The target is the YcgL domain-containing protein P873_08430 from Xanthomonadales, or possibly one domain of it.

Target sequence: MQAFVYKSLRRQGSYLYLARRDDFSTVPEPVLAPLGRLEFVLEFALTADRRLAQADPAVVRRNLTDRGFHLQVPPTMPDPMVDG

Starting antibody Fv, with heavy (H:) and light (L:) chains each numbered sequentially: VH: QVQLVESGGGVVQPGRSLRLSCAASGFTFSKYEMHWVRQTPDRGLEWVAIILDGGDEAFYADSVKGRFTISRDNYKNTLYLQMNSLRAEDTAVYFCARDLNTDSSGDGFDYWGQGTLVTVSS VL: DIQMTQSPSTLSASVGDRVTITCRASQSVSNYLAWYQQKPGKAPKLLIYKASTLYTGVPSRFSGSGSGTEFTLTISGLQPDDFVTYYCLQSRVSDTFGQGTKVEIK

The predicted pose of the binder on its target:
């Protein structure tokens, strides 16, 4: 499946993953509102063997399938933008 | 009273650079996200860039990404747009604008300058 | 990118008329939609933000509605100063303006 990644301007280090490009209709307002303005960063194939630096790819795949989105918040460690 | 005054527009050849300034007064500049927006008679309004109130992050329209840089000096209450590798399609009136700044960005631009004209022609 | 399409491009009306201008988004923008008025030779002025919230000082004859992909600006009882151009703006991702609607006197 394809994943579409967006960076939040106001909440640095937060990324929103979508199953469909620019389709925010599945994301609840309490999740979207704190993120504010978004910028598209990249598209990638989330295959069964795909590895992610800051997330479990199985969890991301499940969330994209079930909800249409996955929210990645910053850990106490490096910026996910370097690894995406 | 809130005022925004753009300057630095002019006529330049393609491939050259130009720096626009926007002088802000009548409000606490350092607390507001700021934008650049451009306009042509045939293409209408086009959003160009936003910068956070602290100047630490910025987003750009795809058409200018990699060529334009938005910046701010919160001590001088001034917003900037550095425009490199200018193209004919960058010809426009450039406005600076203040974000309304409610609890989420993307609300709207409540104050605009009068604009400065940039003409890119050979 | 999310494309914004306004309709009509030009609208002819008389003082006192009620008119509507429509903005359609290619993808949902939730309620992150603003409306602007622009007089010739002037900067735009904010009318409506968050789809339906009237900006301070804007006359109550202006109203906005819609969410998701379809939005409407309504002007109830057109005044002489209202025969100008109107733009919508989405700010969900990579802010995009509509192409504008010119309201002309009949």
């Amino acid at each position: 499946m394809q994943a579409f990644v967006y960076k939040s301007l106001r909440r640095q280090g937060s990324y929103l993953y979508l199953a469909r490009r620019d389709d925010f209709s599945t994301v609840p307002e309490p999740v979207l509102a704190p993120l504010g303005r978004l910028e598209f960063v990249l598209e990638f194939a989330l295959t069964a063997d795909r590895r992610l630096a800051q997330a479990d790819p199985a969890v991301v795949r499940r969330n994209l399938t079930d909800r249409g989105f996955h929210l990645q918040v910053p850990p106490t460690m490096p910026d996910p933008m370097v690894d995406g | 009273q809130v005022q925004l005054v753009e300057s630095g527009g002019g006529v330049v050849q393609p491939g050259r650079s130009l720096r626009l300034s926007c002088a802000a007064s009548g409000f606490t500049f350092s607390k507001y996200e700021m934008h650049w927006v451009r306009q042509t008679p045939d293409r209408g309004l086009e959003w160009v860039a936003i910068i956070l109130d602290g100047g630490d992050e910025a987003f750009y329209a795809d058409s200018v990404k990699g060529r334009f840089t938005i910046s701010r000096d919160n001590y001088k209450n001034t917003l900037y747009l550095q425009m490199n590798s200018l193209r004919a399609e960058d010809t426009a009136v450039y406005f600076c604008a203040r974000d309304l700044n409610t609890d989420s960005s993307g609300d709207g631009f409540d104050y605009w300058g009068q604009g400065t004209l940039v003409t890119v022609s050979s | 990118d999310i494309q914004m399409t306004q309709s009509p491009s030009t609208l002819s009306a008389s003082v006192g008329d009620r008119v509507t201008i429509t903005c359609r988004a290619s993808q949902s923008v939730s309620n992150y939609l603003a409306w602007y008025q622009q007089k010739p030779g002037k900067a735009p002025k904010l009318l409506i933000y968050k789809a339906s919230t009237l900006y301070t000082g804007v006359p109550s004859r202006f109203s906005g509605s819609g969410s998701g992909t379809e939005f409407t600006l309504t002007i109830s009882g057109l005044q002489p100063d209202d025969f100008v151009t109107y733009y919508c703006l989405q700010s969900r991702v990579s802010d995009t303006f509509g192409q504008g609607t010119k309201v002309e006197i009949k």

Every structure and binding outcome here is a computer prediction, not a measurement.

The first mutant combines H:Phe59Leu, L:Ser91Pro and L:Asp95Thr, and it is predicted to be deleterious. H:Phe59, in CDR-H2, lies against the target's Lys7, Leu9, Arg37, Leu38 and Glu39, whereas the smaller leucine reaches only Leu9 and Glu39. In CDR-L3, the proline gains a backbone hydrogen bond to Arg37, but the threonine gives up a salt bridge to it. The starting design remains the parent.

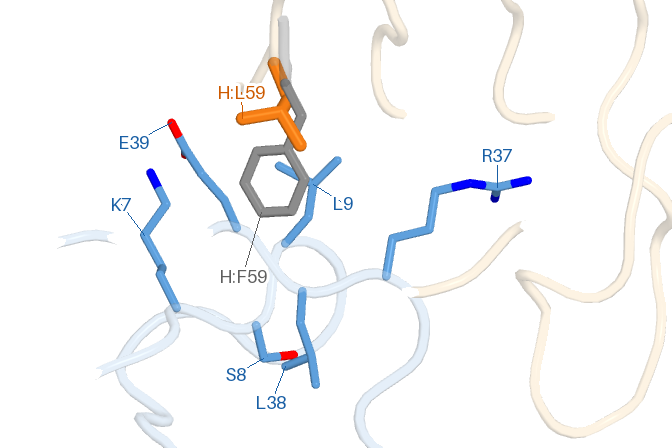
H:Phe59Leu near Lys7, Leu9, Arg37 and Glu39, with the old side chain gray, the new one orange and target residues blue. Dashes in these pictures mark polar contacts in a single prediction; the description keeps to bonds found in a majority of the models.

Next come H:Ser105Glu and L:Ser28Thr, a pair predicted to be beneficial. H:Ser105, in CDR-H3, touches Arg10 and hydrogen-bonds to the Arg37 backbone, yet the glutamate has no lasting partner. L:Thr28 leaves Ser25 and only grazes Phe24 and Leu32. The gain may instead come from a repositioning of the antibody, which pairs H:Asp62 with Arg21 and L:Ser30 with Glu29. This mutant becomes the parent.

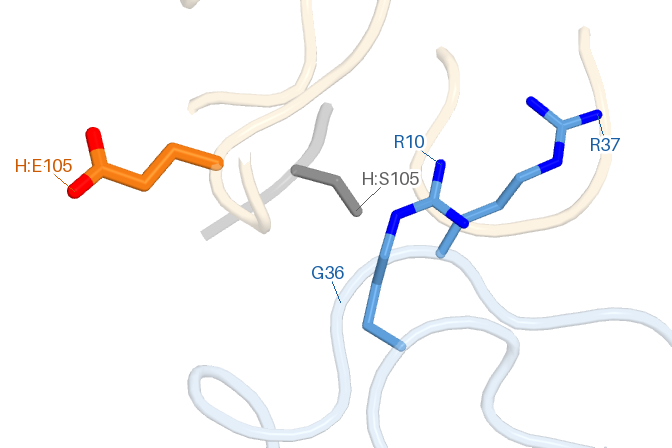
H:Ser105Glu beside the target's Arg10, Gly36 and Arg37.

With H:Glu57Phe, H:Asp107Phe and L:Val93Phe, the predicted effect is severely harmful, and no reliable complex emerges. In the parent, H:Glu57 forms a salt bridge with Lys7 and H:Asp107 with Arg10, which phenylalanine cannot do. L:Val93 nestles against Tyr6, Phe24 and Leu38, where a rigid ring may be too bulky.

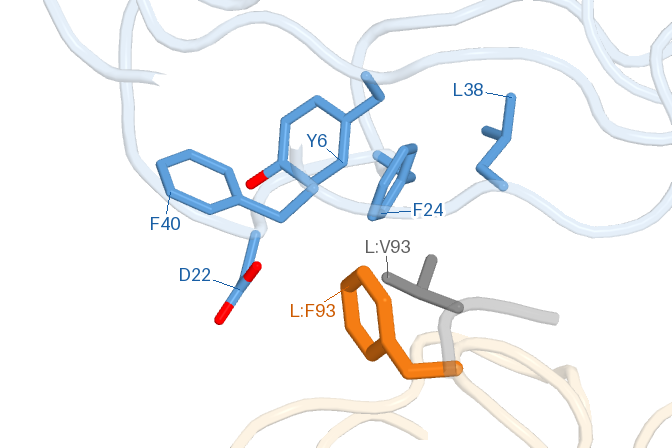
L:Val93Phe among the target's Tyr6, Phe24 and Leu38.

L:Arg92Trp with L:Ser94Thr is predicted to be strongly deleterious, leaving the binding mode uncertain. The parent's L:Arg92 rests on Leu32 and hydrogen-bonds to the Gly36 backbone, while positions 92 and 94 both pair their backbones with that of Leu38, in a target strand. A large ring and a branched side chain might disturb this close approach.

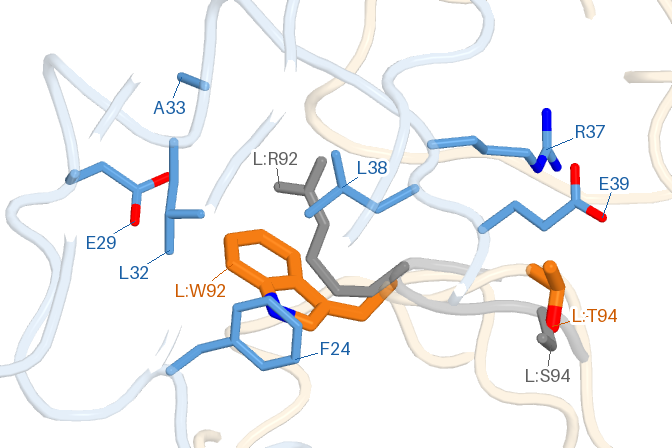
L:Arg92Trp and L:Ser94Thr facing Leu32, Arg37, Leu38 and Glu39.

Now we try H:His35Gly and L:Tyr32Ser, which are predicted to be neutral. The histidine's faint contact with Arg37 disappears, as does the tyrosine's packing against Gly36. The antibody resettles, gaining CDR-H2 contacts with Leu9 and Gln12 but losing the Arg21 salt bridge and bonds from L:Ser94. These changes may cancel, and we keep the parent.

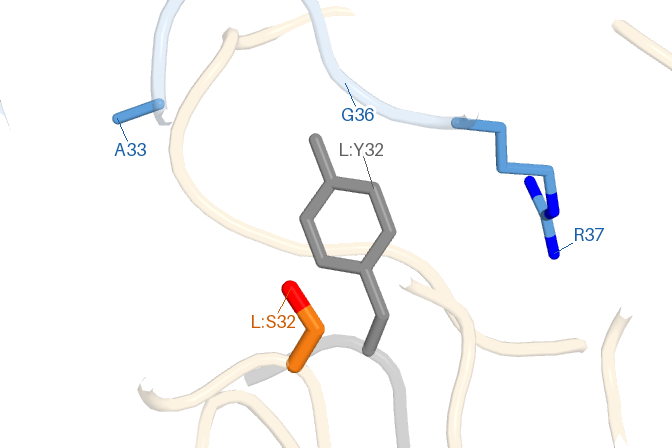
L:Tyr32Ser next to Ala33, Gly36 and Arg37.

The combination of H:Asp107Asn, L:Ser91Leu and L:Ser94Pro is predicted to be very harmful, with no trustworthy placement on the target. Asparagine removes the charge that meets Arg10, and leucine adds bulk near Arg37. Proline has no backbone amide hydrogen and restricts the loop, so it plausibly disrupts the pairing of position 94 with Leu38.

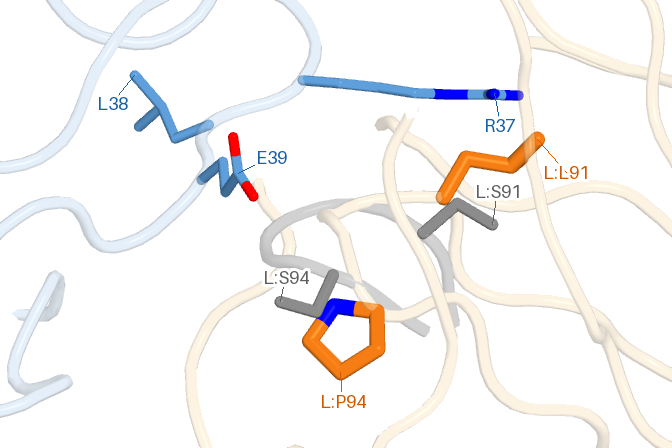
L:Ser94Pro and L:Ser91Leu alongside Arg37, Leu38 and Glu39.

H:Asp99Asn, H:Asp107Thr and L:Ser94Gly together are predicted to be helpful, and we carry them forward. L:Gly94 keeps the backbone bond to Leu38 while dropping the serine's bonds to Arg37 and Glu39. H:Asn99 just brushes Arg37. H:Thr107 loses the salt bridge to Arg10, but H:Glu105 takes it over. At Arg37, H:Glu33 replaces L:Asp95 as the charged partner, and L:Tyr32 moves in. The benefit may lie in this rearrangement around the arginines.

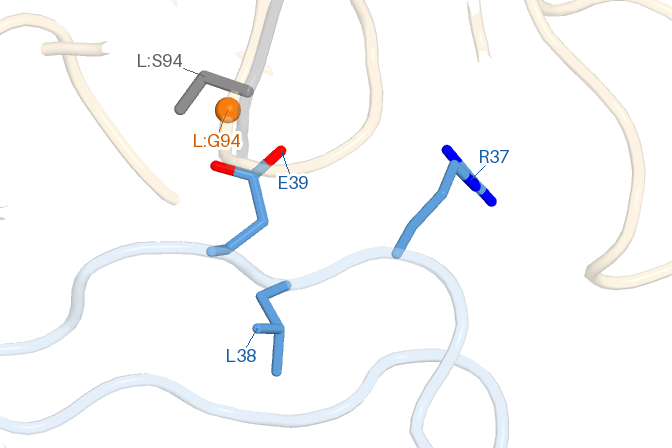
L:Ser94Gly against Arg37, Leu38 and Glu39.

What about L:Tyr32Glu and L:Ser91Asp? The prediction is strongly deleterious, even though the glutamate forms a salt bridge with Arg10 and the aspartate with Arg37. The tyrosine hydrogen-bonds to Arg10 and covers Gly36 and Arg37. That cover is lost, along with the link from H:Glu33 to Arg37. Salt bridges do not necessarily repay lost packing and the cost of stripping water from charges.

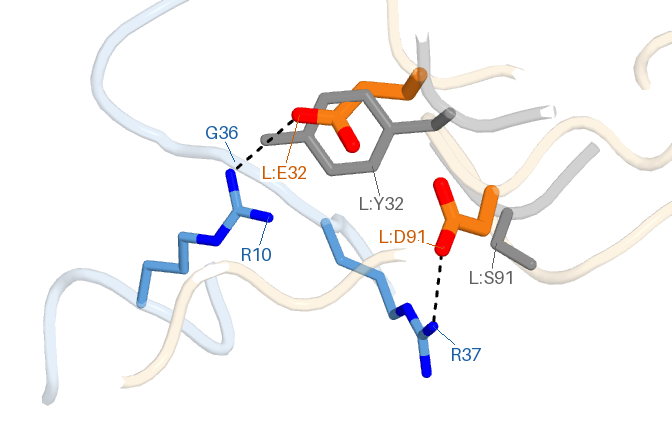
L:Tyr32Glu and L:Ser91Asp near Arg10, Gly36 and Arg37.

Pairing H:Phe59Ile with L:Ser91Glu is also predicted to be very harmful, and the complex cannot be modelled with confidence. Isoleucine may not match the flat ring's reach across Lys7, Leu9 and Glu39. The glutamate brings a long, charged side chain to a position where serine only skims Arg37.

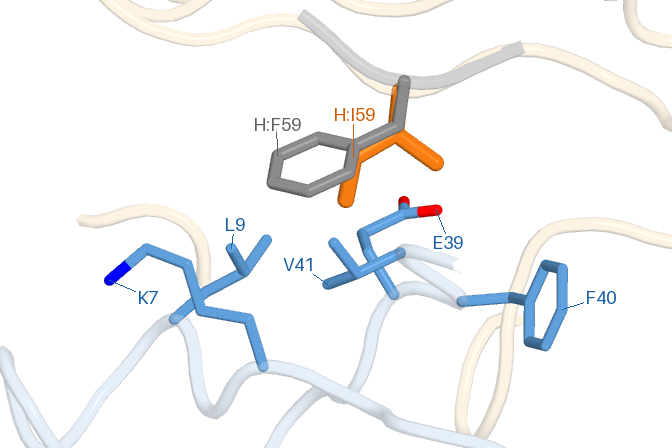
H:Phe59Ile near Lys7, Leu9 and Glu39, with the mutant overlaid on the parent's pose.

L:Ser91Gly, together with the reversion L:Gly94Ser, is predicted to be deleterious. Position 91 stays marginal to Arg37, and L:Ser94 regains its hydrogen bonds to Arg37 and Glu39. However, Arg37 switches back from H:Glu33 to L:Asp95 and loses its packing with L:Tyr32. This suggests that the parent's arrangement around Arg37 is worth more than the restored bonds.

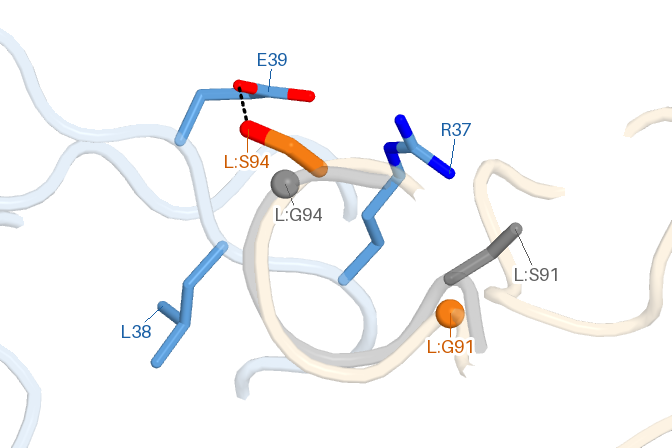
L:Gly94Ser and L:Ser91Gly beside Arg37, Leu38 and Glu39.

Three conservative mutations, H:Ser104Thr, L:Gln27Asn and L:Tyr32Phe, are predicted to be harmful as a set. H:Thr104 gains contact with Arg10. But L:Gln27 hydrogen-bonds to the backbone of Asp22 and Phe24, and the shorter asparagine merely touches Asp22. Lacking a hydroxyl, L:Phe32 loses the bond to Arg10 and retains only Gly36. Once again, H:Glu33 parts from Arg37.

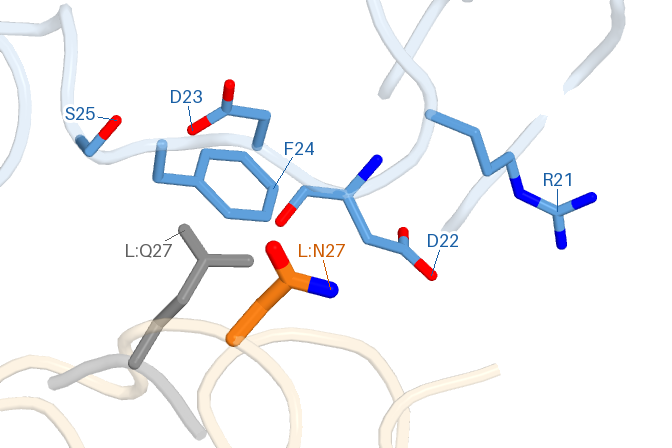
L:Gln27Asn by the target loop from Arg21 to Ser25.

For H:Ile50Asn, H:Ser104Gly and L:Arg92Leu, we get a strongly deleterious prediction. The antibody changes position, with H:Asn50 hydrogen-bonding to Glu39 and H:Gly104 grazing Leu9 and Arg10. L:Leu92 preserves the backbone pairing with Leu38, but loses the arginine's packing against Leu32 and its bonds to the Leu32 and Gly36 backbones. The long, polar side chain seems to matter in its own right.

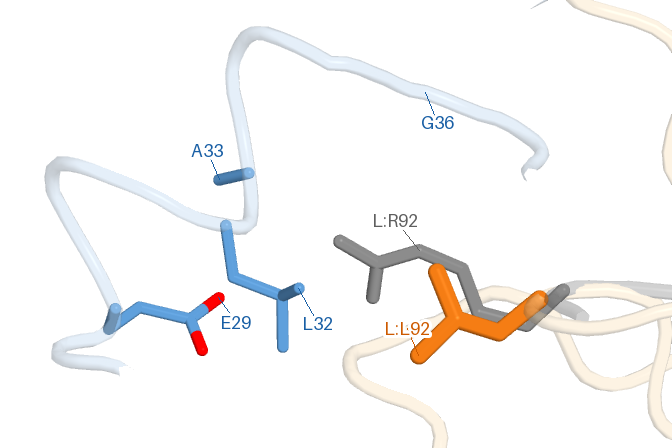
L:Arg92Leu near Glu29, Leu32, Ala33 and Gly36.

Rewriting CDR-L3 with L:Arg92Asp, L:Val93Met and L:Gly94Tyr is predicted to be severely harmful, and yields no dependable pose. Aspartate reverses the charge at position 92, near the acidic Glu29. Tyrosine may crowd the spot where glycine meets the Leu38 backbone. We cannot separate these effects from that of the methionine, which replaces the valine against Tyr6, Phe24 and Leu38.

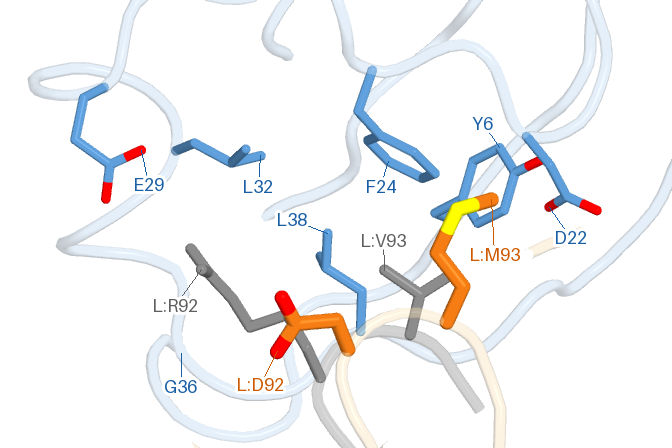
L:Arg92Asp and L:Val93Met near Phe24, Glu29, Leu32 and Leu38, with the mutant overlaid on the parent's pose.

The mutant carrying H:Ile50Thr, L:Val93Met and L:Asp95Thr is predicted to be beneficial, and becomes the parent. H:Thr50 gives up only faint contacts. L:Met93 concentrates on Phe24, which L:Ile2 now joins, and L:Arg92 trades its bonds to the Leu32 and Gly36 backbones for a salt bridge with Glu29. L:Asp95 by this stage has no bridge to Arg37 and sits near the like-charged Glu39, so threonine plausibly relieves a repulsion. In our first mutant, the same mutation cost a salt bridge, which shows how a residue's role depends on its surroundings.

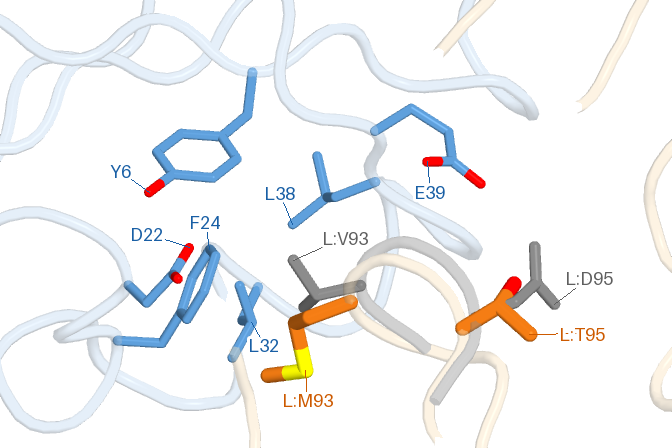
L:Val93Met and L:Asp95Thr near Phe24, Leu38 and Glu39.

H:Phe59Tyr plus H:Ser104Leu is predicted to be deleterious. The tyrosine keeps Leu9 and Glu39 but loses Lys7, and H:Glu57 stops packing against that lysine too. In this parent, H:Ser104 touches Leu9 and makes a backbone hydrogen bond to Arg37, while leucine holds no stable contact. Either loss could account for the decline.

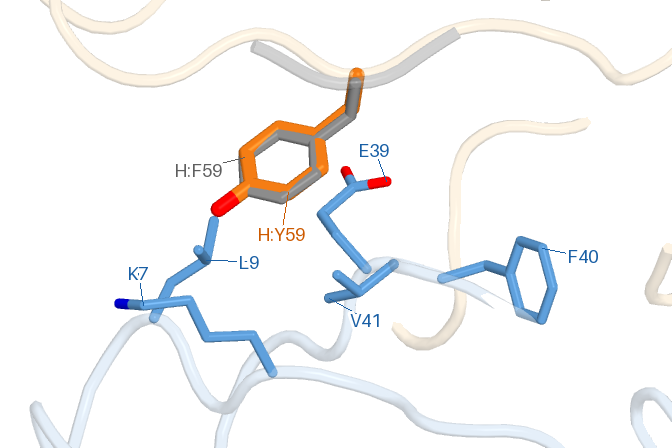
H:Phe59Tyr beside Lys7, Leu9 and Glu39.

With L:Tyr32Phe, L:Ser91Phe and L:Gly94Glu, the prediction is very harmful, and no credible binding mode is found. The hydroxyl that bonds to Arg10 is gone, and a large ring replaces the serine near Arg37. The glutamate adds both bulk beside Leu38 and a negative charge that may repel Glu39.

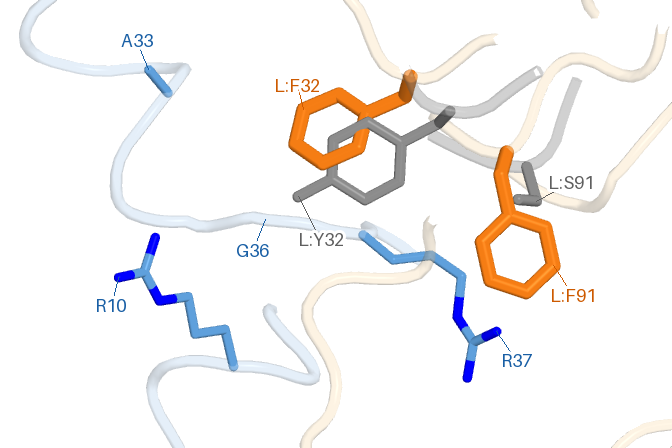
L:Tyr32Phe and L:Ser91Phe near Arg10, Gly36 and Arg37.

A mutant with H:Phe59Pro, L:Tyr32Leu and L:Ser91Ala is predicted to be strongly deleterious. The proline loses Lys7, the leucine loses Arg10 and Arg37, and the alanine remains marginal to Arg37. The antibody also moves, breaking the Arg21 salt bridge and the bond from H:Ser104 to Arg37. The two aromatic rings may help hold the parent's orientation.

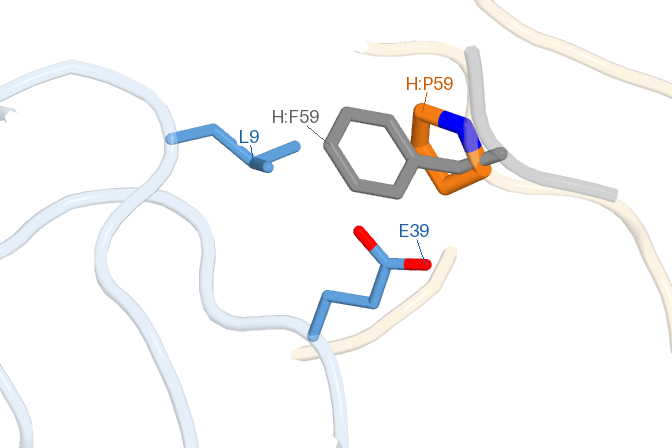
H:Phe59Pro near Leu9 and Glu39, with the parent overlaid on the mutant's pose.

H:Phe59Glu combined with L:Arg92Val is predicted to be severely harmful, leaving no convincing complex. Glutamate puts a negative charge where the ring lies against Leu9 and Glu39. Valine cannot form the salt bridge to Glu29 and is probably too short to cover Leu32.

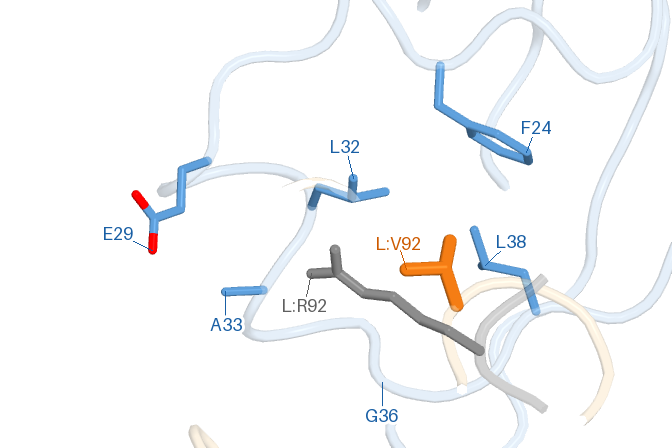
L:Arg92Val near Glu29, Leu32 and Leu38.

The best design overall is therefore the standing parent, which has a confidently modelled interface and is predicted to bind far better than the start. It carries H:Ile50Thr, H:Asp99Asn, H:Ser105Glu, H:Asp107Thr, L:Ser28Thr, L:Val93Met, L:Ser94Gly and L:Asp95Thr.

Final sequence: VH: QVQLVESGGGVVQPGRSLRLSCAASGFTFSKYEMHWVRQTPDRGLEWVATILDGGDEAFYADSVKGRFTISRDNYKNTLYLQMNSLRAEDTAVYFCARNLNTDSEGTGFDYWGQGTLVTVSS VL: DIQMTQSPSTLSASVGDRVTITCRASQTVSNYLAWYQQKPGKAPKLLIYKASTLYTGVPSRFSGSGSGTEFTLTISGLQPDDFVTYYCLQSRMGTTFGQGTKVEIK

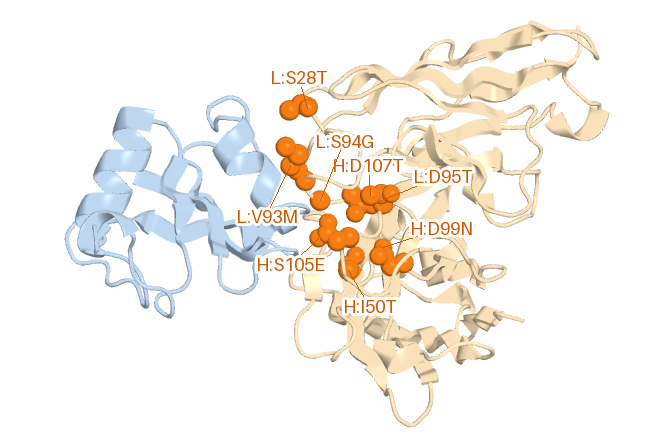
The final complex, with the target pale blue, the antibody pale orange and the mutated side chains as orange spheres.

So what does this target want? Since no mutation is tested alone, we are reading patterns across combinations. The predictions favor a CDR-L3 whose backbone pairs with Leu38. They favor arginine at L:92 to reach Glu29 and Leu32, a flexible hydrophobic residue at L:93 against Phe24, glycine at L:94, and an uncharged residue at L:95 near Glu39. L:Gln27 supplies the length to hydrogen-bond with the backbone around Phe24.

They also favor aromatic rings at two places, with H:Phe59 spanning Lys7, Leu9 and Glu39, and L:Tyr32 covering Gly36 and Arg37 while bonding to Arg10. The tyrosine appears dispensable earlier, before it engages those arginines. The target's positive charges are best met from the heavy chain, with H:Glu33 at Arg37, H:Glu105 at Arg10, H:Glu57 at Lys7 and H:Asp62 at Arg21, and with the small H:Ser104 fitting beside Leu9 and Arg37.

The predictions argue against replacing H:Phe59, L:Arg92 or L:Ser91, although the contacts do not explain why that serine should matter. They also discourage bulk or proline at L:94, and extra light-chain acids near the arginines at the expense of packing.